# Fitting a nanobody to a bacterial antitoxin domain

The chemical problem at this site was to cover aromatic and aliphatic side chains on the target's helices while also satisfying the hydroxyls and backbone groups of an adjacent loop. Burying the greasy surface generally pays, but burying a polar group without a hydrogen-bond partner has a cost. The target was a bacterial antitoxin Xre/MbcA/ParS-like toxin-binding domain-containing protein, and the binder was a 115-residue nanobody. Every structure and outcome here was computed, and none was measured.

Target sequence: MAQAQDIIKSLGIHSEAFNSQATFIRTVRAGIPGGVVKRVINAFNNRELIARILDISVSNLSRIYRVKHMSRTDSEELLDTIRIYRQAIEVFGCKEKAIEWIKTPLSVLSGESPEALFDTFEGRQWVAQVLRKIQYGEFS

Starting nanobody: QVQLQESGGGLVQPGGSLRLSCAASGSISRLNEVGWYRQPPGKQREWVATIYQDGNLKYADSVKGRFAISRDNAKNTVYLQMNDLKPEDTAVYYCNAMKRGDMSWGQGTQVTVSS

In silico complex, binder last:
């Protein structure tokens, strides 16, 4: 909890963004500053993923860093992705374990890594379901 | 955290067989799953096979019918029997143990399939 909250703050996102559907929607509609993209990439070492989510080339990511407010669509994709990272950190208790898990191909995901599934809403929802199962000990 | 050590890798001709072993420092019966992964030259690590705590087995499509995962709880060891080996099976093979998603990896054992 504390580590996940501290990490989210370090990205430049209000801690309340994930407290309710209403706060999430307001955050997306306001538009996420482009600097958050740079901080997400640095925190999670996921440059290629972020380029794919935002549908731009890796070489063009620096153009996004300077944007004051990203589009609603890009903001929603990014914020939803950060939500899954937050959930993983909460489940595993630290950022490093969460990142390792997110990058590992898993049998429960038919050999896909969680990271490979982050570019669609259904993929992120599937990963969230697996994280809930881990959290509540369904695999014990 | 359980420590894992793979063994049994080597050089084999196409069509040959090898059995890999993954020895654990603690009880494997309490782990949610133990799996084999491999990293081919120049490629990302990929999943091969898993044995779950309840005994269920899963395999990647590329190895079904050729590879068999098994375990010996008394010896705290998981095995990967690899039959009808092909050049594309060349990789470093890793053992992975999971409990509630927390992972332990072995150091890997090289398998090379070449004539």
């Amino acid at each position: 909890m504390a580590q996940a909250q501290d990490i989210i703050k370090s990205l430049g996102i209000h801690s309340e963004a994930f407290n309710s559907q209403a706060t999430f929607i307001r955050t997306v509609r306001a538009g996420i500053p482009g600097g958050v993209v740079k901080r997400v990439i640095n925190a999670f070492n996921n440059r290629e993923l972020i380029a794919r989510i935002l549908d731009i080339s890796v070489s063009n990511l620096s153009r996004i860093y300077r944007v004051k407010h990203m589009s609603r669509t890009d903001s929603e994709e990014l914020l939803d992705t950060i939500r899954i990272y937050r959930q993983a950190i909460e489940v595993f208790g630290c950022k490093e374990k969460a990142i390792e898990w997110i990058k590992t191909p898993l049998s429960v995901l038919s050999g896909e890594s969680p990271e490979a599934l982050f570019d669609t809403f259904e993929g992120r929802q599937w990963v969230a379901q697996v994280l809930r199962k881990i959290q509540y000990g369904e695999f014990s | 955290q359980v420590q894992l050590q793979e063994s049994g890798g080597g050089l084999v001709q196409p069509g040959g067989s090898l059995r890999l072993s993954c020895a654990a420092s603690g009880s494997i019966s309490r782990l949610n799953e133990v799996g084999w992964y491999r990293q081919p030259p120049g490629k990302q690590r990929e999943w091969v096979a898993t044995i779950y705590q309840d005994g269920n087995l899963k395999y990647a499509d590329s190895v079904k019918g050729r590879f068999a995962i098994s375990r010996d709880n008394a010896k705290n060891t998981v095995y990967l029997q690899m039959n009808d080996l092909k050049p594309e099976d060349t990789a470093v093979y890793y053992c992975n143990a999971m409990k509630r998603g927390d992972m332990s990896w072995g150091q890997g054992t090289q398998v090379t399939v070449s004539s």

Numbering runs sequentially along each chain and follows no antibody scheme. In the starting model, the nanobody's Trp47, Thr50, Tyr52 and Lys58 surrounded target Ser107, while its Tyr37 lay against target Thr104 and Pro105. Met103 in CDR3 covered target Glu100, Trp101 and Thr104, framework Trp105 hydrogen-bonded to target Glu100, and Asn32 in CDR1 rested on target Phe139.

At each step, a script edited the best nanobody so far, called the reference. Residues below belong to the nanobody unless marked as the target's.

## CDR3 and the helical surface

Step 1, threonine 50 to asparagine with glycine 101 to leucine, was worth a look because it severely impaired predicted binding. Thr50 had rested against target Ser107, and Gly101 had just reached target Phe92, Trp101 and Ile134. The variant could not be placed reliably on the target. Leucine may have been too bulky for the glycine's space, but the two edits could not be separated.

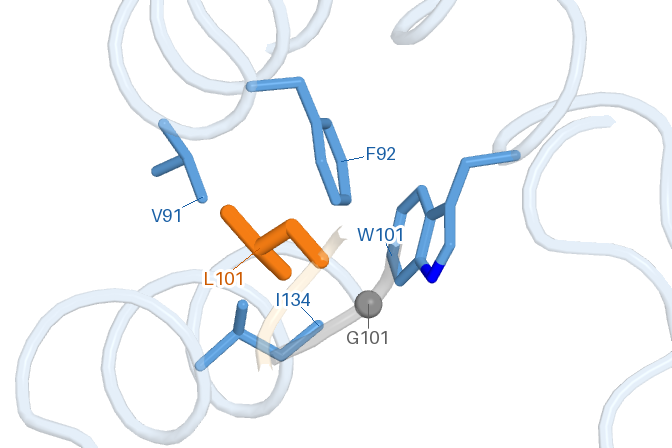
Glycine 101 to leucine, overlaid on the earlier pose, with the old residue gray, the new one orange, and target Val91, Phe92, Trp101 and Ile134 blue. Each close-up shows one of several predicted models, with close polar atoms joined by dashes; the text goes by what most predictions agree on, which may be fewer bonds.

When step 2 introduced methionine 98 to isoleucine and aspartate 102 to tyrosine, the modelled complex was tighter, and this became the reference. Met98 had only grazed target Leu106, whereas Ile98 packed against target Phe92 and Ile134. Tyr102, like the aspartate, merely brushed target Phe92 and Lys97. Elsewhere, Trp47 gained contact with target Ser110, and Gln53 with target Phe139. A branched hydrocarbon plausibly suited the hydrophobic patch, although neither edit was tested alone.

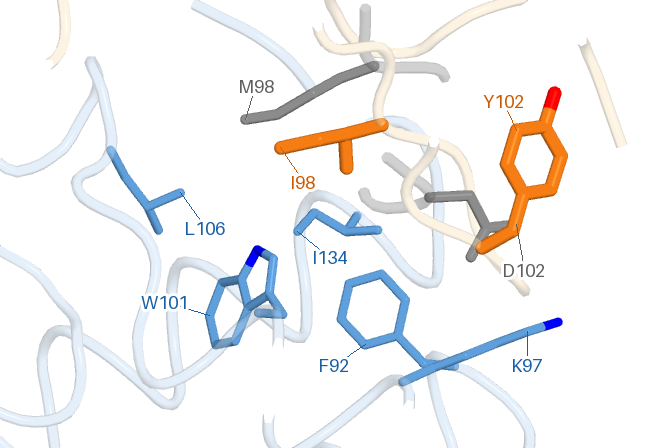
Methionine 98 to isoleucine and aspartate 102 to tyrosine, with target Phe92, Lys97, Leu106 and Ile134.

Under step 3's glycine 101 to aspartate, tyrosine 102 to leucine and methionine 103 to glutamate, the interaction was predicted to be strongly disfavoured. Gly101's backbone had hydrogen-bonded to target Lys97 and the backbone of target Val91, while Met103 had covered target Glu100, Trp101 and Thr104. No dependable complex emerged, perhaps because the new carboxylates faced a surface that was partly greasy and partly acidic.

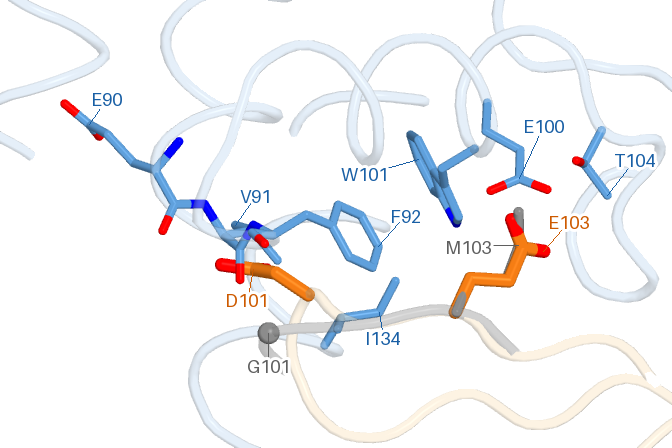
Glycine 101 to aspartate and methionine 103 to glutamate, overlaid on the earlier pose beside target Val91, Glu100 and Trp101.

Expected affinity after step 4, threonine 50 to arginine, arginine 100 to glycine and glycine 101 to valine, stood far below the reference's. The binding geometry became uncertain. Glycine removed the side chain that had lain along target Gln135, arginine may have crowded target Ser107, and valine may have disturbed the backbone's approach to target Val91.

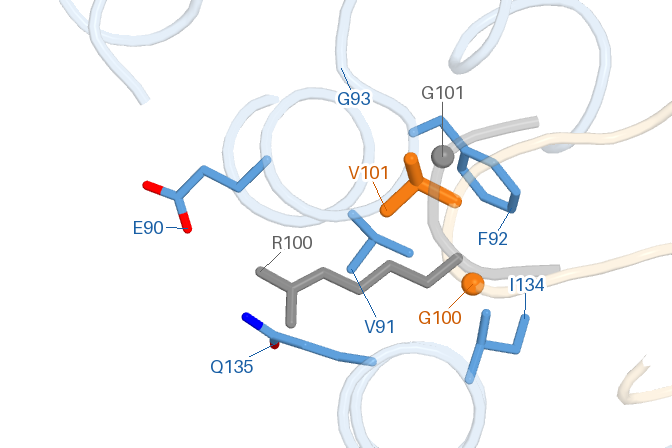
Glycine 101 to valine and arginine 100 to glycine, overlaid on the earlier pose near target Val91, Phe92 and Gln135.

## Between the Ser107 loop and the helices

Computationally, the step 5 binder carrying threonine 50 to leucine, tyrosine 52 to histidine and lysine 58 to glutamine bound far less favourably than the reference. All three original residues had contacted target Ser107, Tyr52 and Lys58 through hydrogen bonds. The variant had no reliable placement, suggesting that this small polar residue needed partners of suitable reach and shape.

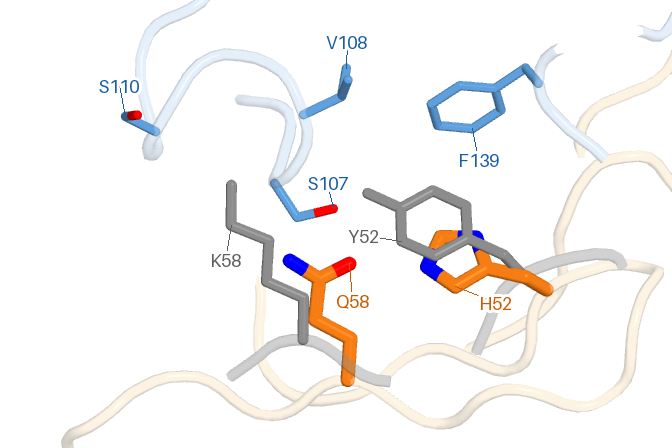
Tyrosine 52 to histidine and lysine 58 to glutamine, with target Ser107, Val108 and Ser110.

Step 6, glutamate 33 to phenylalanine, aspartate 54 to asparagine and tyrosine 102 to aspartate, deserved attention because it sharply reduced predicted binding. Glu33 had hydrogen-bonded to target Ser107, while the other two residues had made only glancing contacts. Phenylalanine cannot supply that bond, which made it a suspect, but there was no trustworthy complex to inspect.

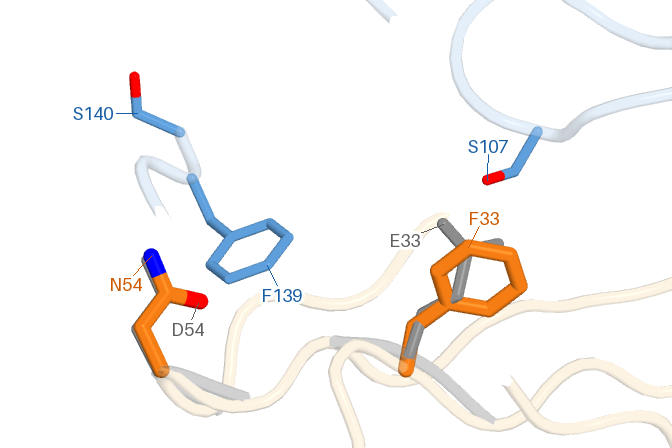
Glutamate 33 to phenylalanine and aspartate 54 to asparagine, overlaid on the earlier pose with target Ser107, Phe139 and Ser140.

When step 7 brought in aspartate 54 to serine, isoleucine 98 to asparagine and arginine 100 to lysine, the predicted complex was much weaker and its arrangement unclear. Ile98 had sat against target Phe92 and Ile134, and Arg100 against target Gln135. An amide at position 98 would probably have shed water without finding polar partners, though the other edits may also have contributed.

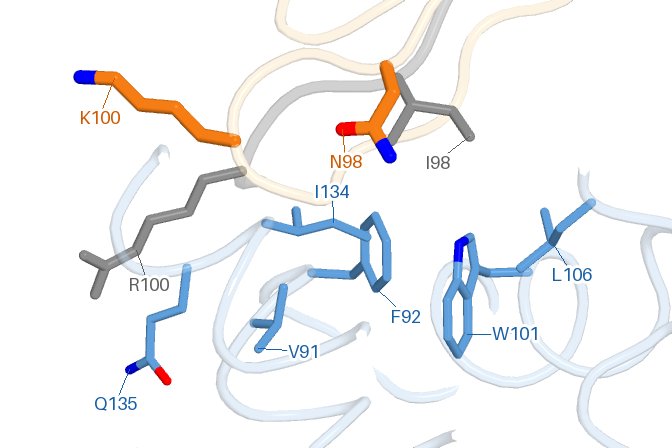
Arginine 100 to lysine and isoleucine 98 to asparagine, overlaid on the earlier pose with target Phe92, Ile134 and Gln135.

With tyrosine 52 to methionine and aspartate 54 to glutamate in step 8, the modelled interaction was disfavoured. Met52 only skimmed target Ser107, where tyrosine had made a hydrogen bond, and Glu54 found no lasting contact. Lys58 also lost its bond to the target Ser107 backbone, Gln53 its packing on target Phe139, and Ile98 its packing on target Phe92. Removing the hydroxyl may have loosened the wider interface.

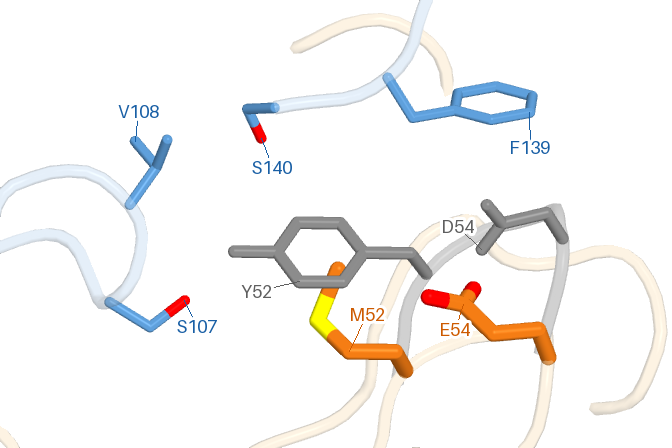
Tyrosine 52 to methionine and aspartate 54 to glutamate, with target Ser107, Val108 and Phe139.

Predicted affinity after step 9, aspartate 54 to asparagine and methionine 103 to phenylalanine, stood above the reference's, and both edits were carried forward. Phe103 kept methionine's contacts with target Glu100, Trp101 and Thr104 and added target Phe92. Asn54 remained peripheral, lightly touching target Ser140 as well as Phe139. A ring fitting against the target's aromatics was the likelier explanation, but removing the charge at position 54 could also have helped.

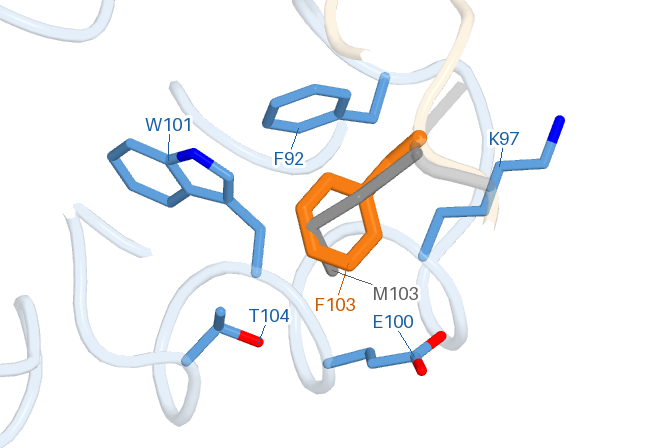
Methionine 103 to phenylalanine, with target Phe92, Glu100, Trp101 and Thr104.

## The rim and the target's C-terminal end

In the computation for step 10, the binder with asparagine 32 to glutamate and tyrosine 102 to tryptophan bound much less favourably than the new reference. Asn32 had leaned on target Phe139, and Tyr102 had scarcely reached target Phe92. No convincing binding mode remained, so the contacts could not show whether the added charge or the larger ring was responsible.

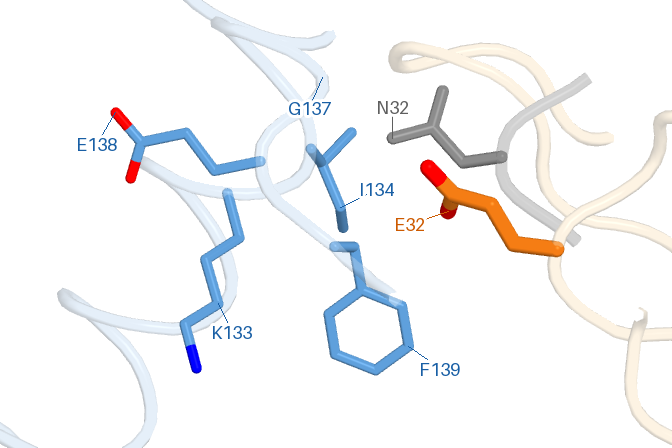
Asparagine 32 to glutamate, with target Lys133, Ile134, Glu138 and Phe139.

Step 11, glutamate 33 to leucine, arginine 100 to proline and tyrosine 102 to aspartate, merited a look because it greatly weakened computed binding. The edits removed the side chains that had bonded to target Ser107 and lain against target Gln135, and the variant's position was unresolved. Proline may also have constrained the CDR3 backbone next to Gly101.

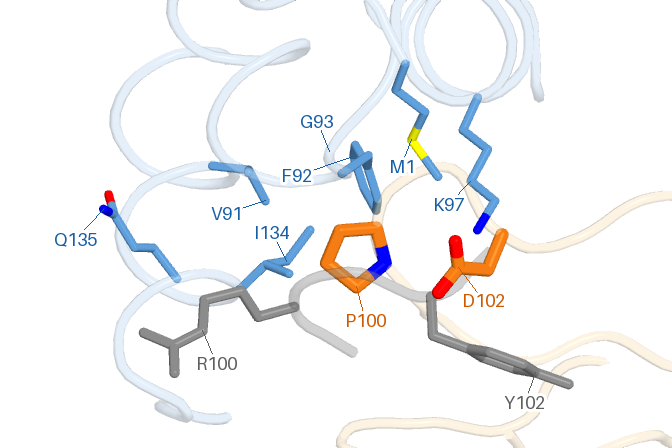
Arginine 100 to proline and tyrosine 102 to aspartate, overlaid on the earlier pose with target Phe92, Lys97 and Gln135.

When arginine 100 to tyrosine and tyrosine 102 to leucine were introduced in step 12, the modelled complex was far weaker, with no reliable orientation. A rigid ring may have followed target Gln135 less well than flexible arginine had. Tyr102's faint contact with target Phe92 offered little explanation.

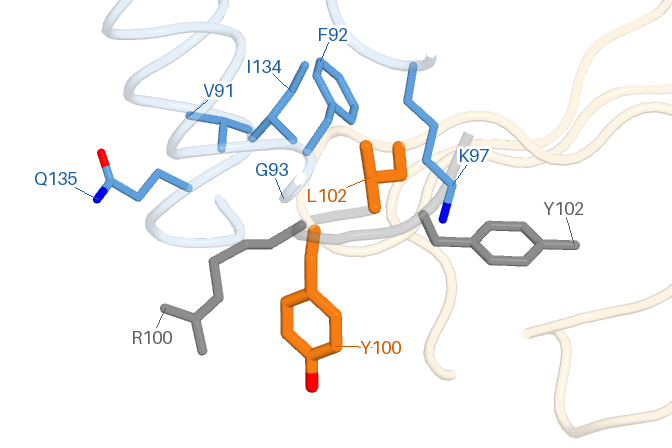
Arginine 100 to tyrosine and tyrosine 102 to leucine, overlaid on the earlier pose with target Phe92, Ile134 and Gln135.

Under step 13's glutamine 53 to phenylalanine, asparagine 54 to leucine and asparagine 56 to serine, predicted binding was heavily disfavoured, and no credible complex formed. The original residues had only brushed target Gly137, Phe139 and Ser140, too little to explain so large a loss. Hydrophobic side chains may have suited this polar stretch of CDR2 poorly.

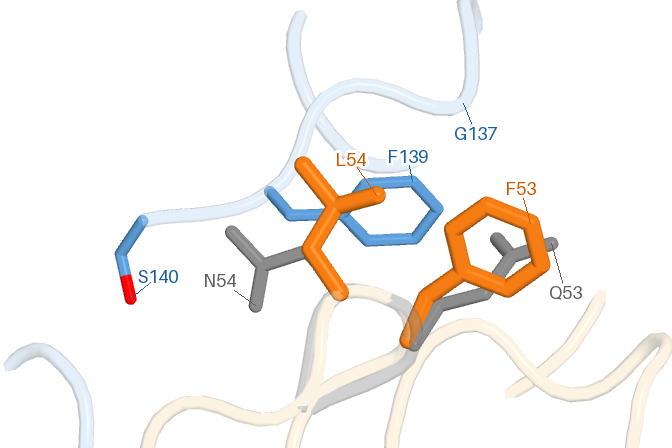
Glutamine 53 to phenylalanine and asparagine 54 to leucine, overlaid on the earlier pose with target Gly137, Phe139 and Ser140.

## CDR1, CDR2 and their neighbours

Computed affinity after step 14, arginine 30 to serine and tyrosine 52 to leucine, stood below that of the reference. Position 30 made no consistent target contact with either side chain. Leu52 lost the hydrogen bond to target Ser107 and only grazed target Glu138, while Trp47 came away from target Ser110. The missing tyrosine again seemed the likelier cause.

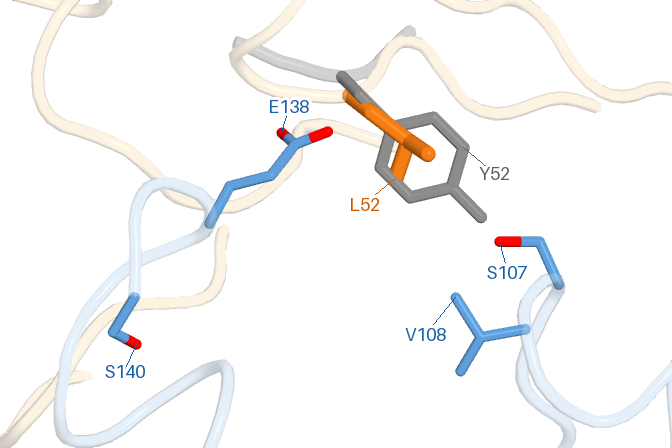
Tyrosine 52 to leucine, with target Ser107, Val108, Glu138 and Ser140.

Computationally, the step 15 binder carrying leucine 31 to phenylalanine, asparagine 56 to aspartate and lysine 58 to aspartate bound more favourably than the reference and replaced it. Lys58 had by then only been resting against target Ser107, whereas Asp58 hydrogen-bonded to it. Neither Phe31 nor Asp56 held a steady contact. Asn32 gained a bond to the backbone of target Lys133 and packing on target Ile134, although Trp47 lost target Ser110. A carboxylate is a good acceptor for serine, which may explain the gain, but the credit belonged to the three edits together.

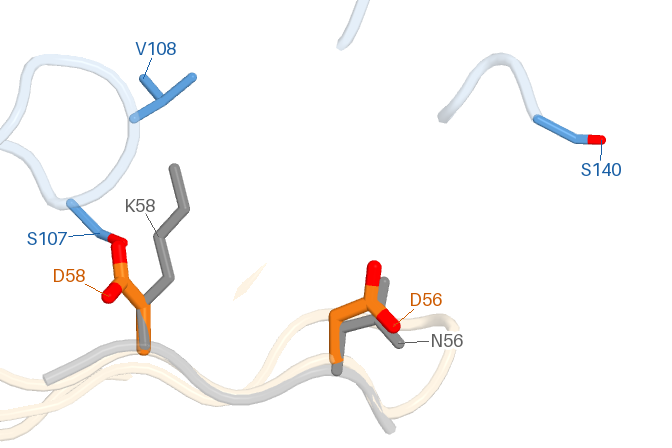
Lysine 58 to aspartate and asparagine 56 to aspartate, with target Ser107, Val108 and Ser140.

Step 16, asparagine 32 to arginine with phenylalanine 103 to leucine, was worth examining because it impaired predicted binding. Arg32 spread over target Ile134, Gly137 and Phe139 but gave up the bond to the target Lys133 backbone. Leu103 retained target Phe92, Glu100 and Trp101 but lost target Thr104. The added packing, including Ile98 against target Trp101, apparently did not compensate.

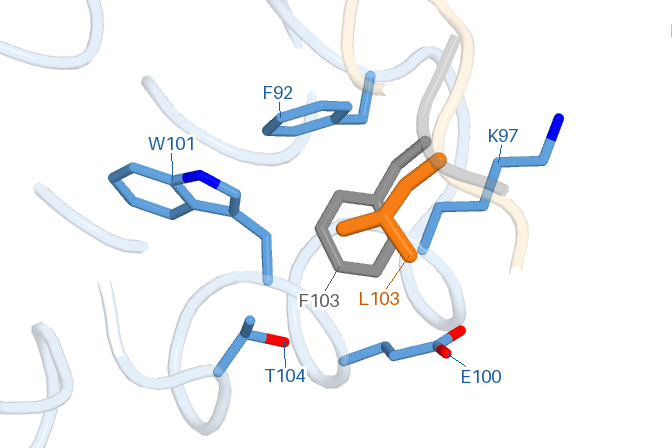
Phenylalanine 103 to leucine, with target Phe92, Glu100, Trp101 and Thr104.

When step 17 introduced asparagine 32 to tyrosine and tyrosine 52 to glutamate, the computed complex was weaker. Tyr32 lay against target Lys133 and Ile134 without asparagine's hydrogen bond. Tyr52 had been bonding to target Ser107 and the backbone of target Val108, but Glu52 made no stable contact. Thr50 gained a bond to target Ser107 as Asp58 lost its own. The net loss of polar pairing probably mattered.

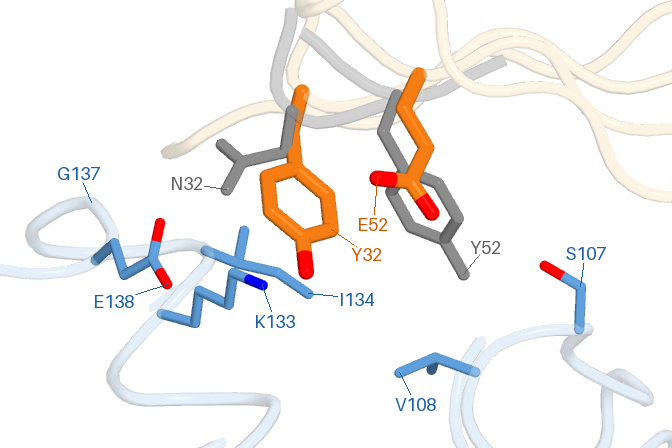
Asparagine 32 to tyrosine and tyrosine 52 to glutamate, with target Ser107, Val108, Lys133 and Ile134.

With tyrosine 52 to leucine and tyrosine 102 to tryptophan in step 18, the interaction was predicted to be strongly disfavoured. Leu52 packed against target Val108 but made neither of tyrosine's hydrogen bonds, and Trp102 still only skimmed target Phe92. Ile98 gained packing on target Trp101, and Gly101 a backbone bond to target Lys97. The drop exceeded that with Leu52 in step 14, which could reflect the tryptophan or the different reference.

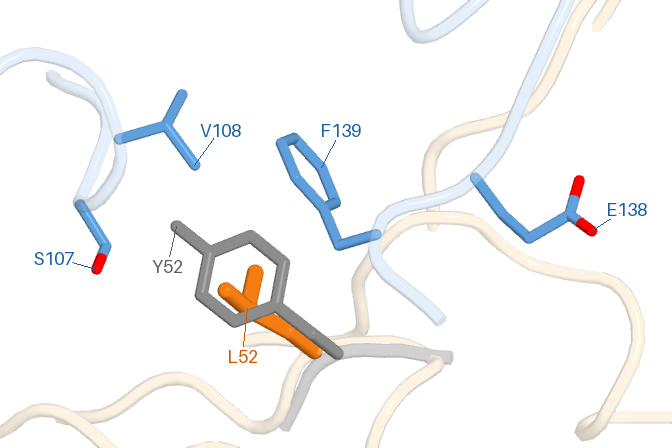
Tyrosine 52 to leucine, with target Ser107, Val108, Glu138 and Phe139.

## The whole interface

The best design was the one from step 15, with far better predicted binding than the start. It carried Ile98 and Tyr102 from step 2, Asn54 and Phe103 from step 9, and Phe31, Asp56 and Asp58 from step 15.

Final nanobody: QVQLQESGGGLVQPGGSLRLSCAASGSISRFNEVGWYRQPPGKQREWVATIYQNGDLDYADSVKGRFAISRDNAKNTVYLQMNDLKPEDTAVYYCNAIKRGYFSWGQGTQVTVSS

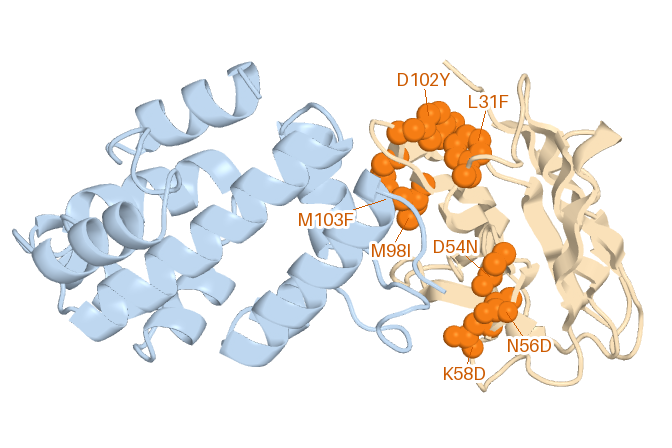
The final complex, with the target pale blue, the nanobody pale orange, and side chains that differ from the start as orange spheres.

On the helices, the predictions favoured hydrophobic side chains: isoleucine at 98 against target Phe92 and Ile134, and phenylalanine at 103 spanning target Phe92, Glu100, Trp101 and Thr104. Between them, they favoured keeping Arg100 along target Gln135 and Gly101 for its backbone bond to target Val91. Framework Tyr37, Trp47 and Trp105 also lined the interface but were never varied.

At the loop, the predictions favoured well-placed polar groups: compact Thr50 against target Ser107, Asp58 bonding to that serine, and Tyr52 bonding to both the serine and the target Val108 backbone. In CDR1, they favoured keeping Glu33, along with the small amide of Asn32 for the target Lys133 backbone.

The changes to avoid, by these predictions, were replacing Tyr52 or Gly101, putting polar or charged groups at 98 or 103, and making the CDR2 rim greasy. Every variant that replaced Tyr102 also fared far worse, which its slight contacts did not explain. Because edits always came in groups, each of these preferences remains an inference.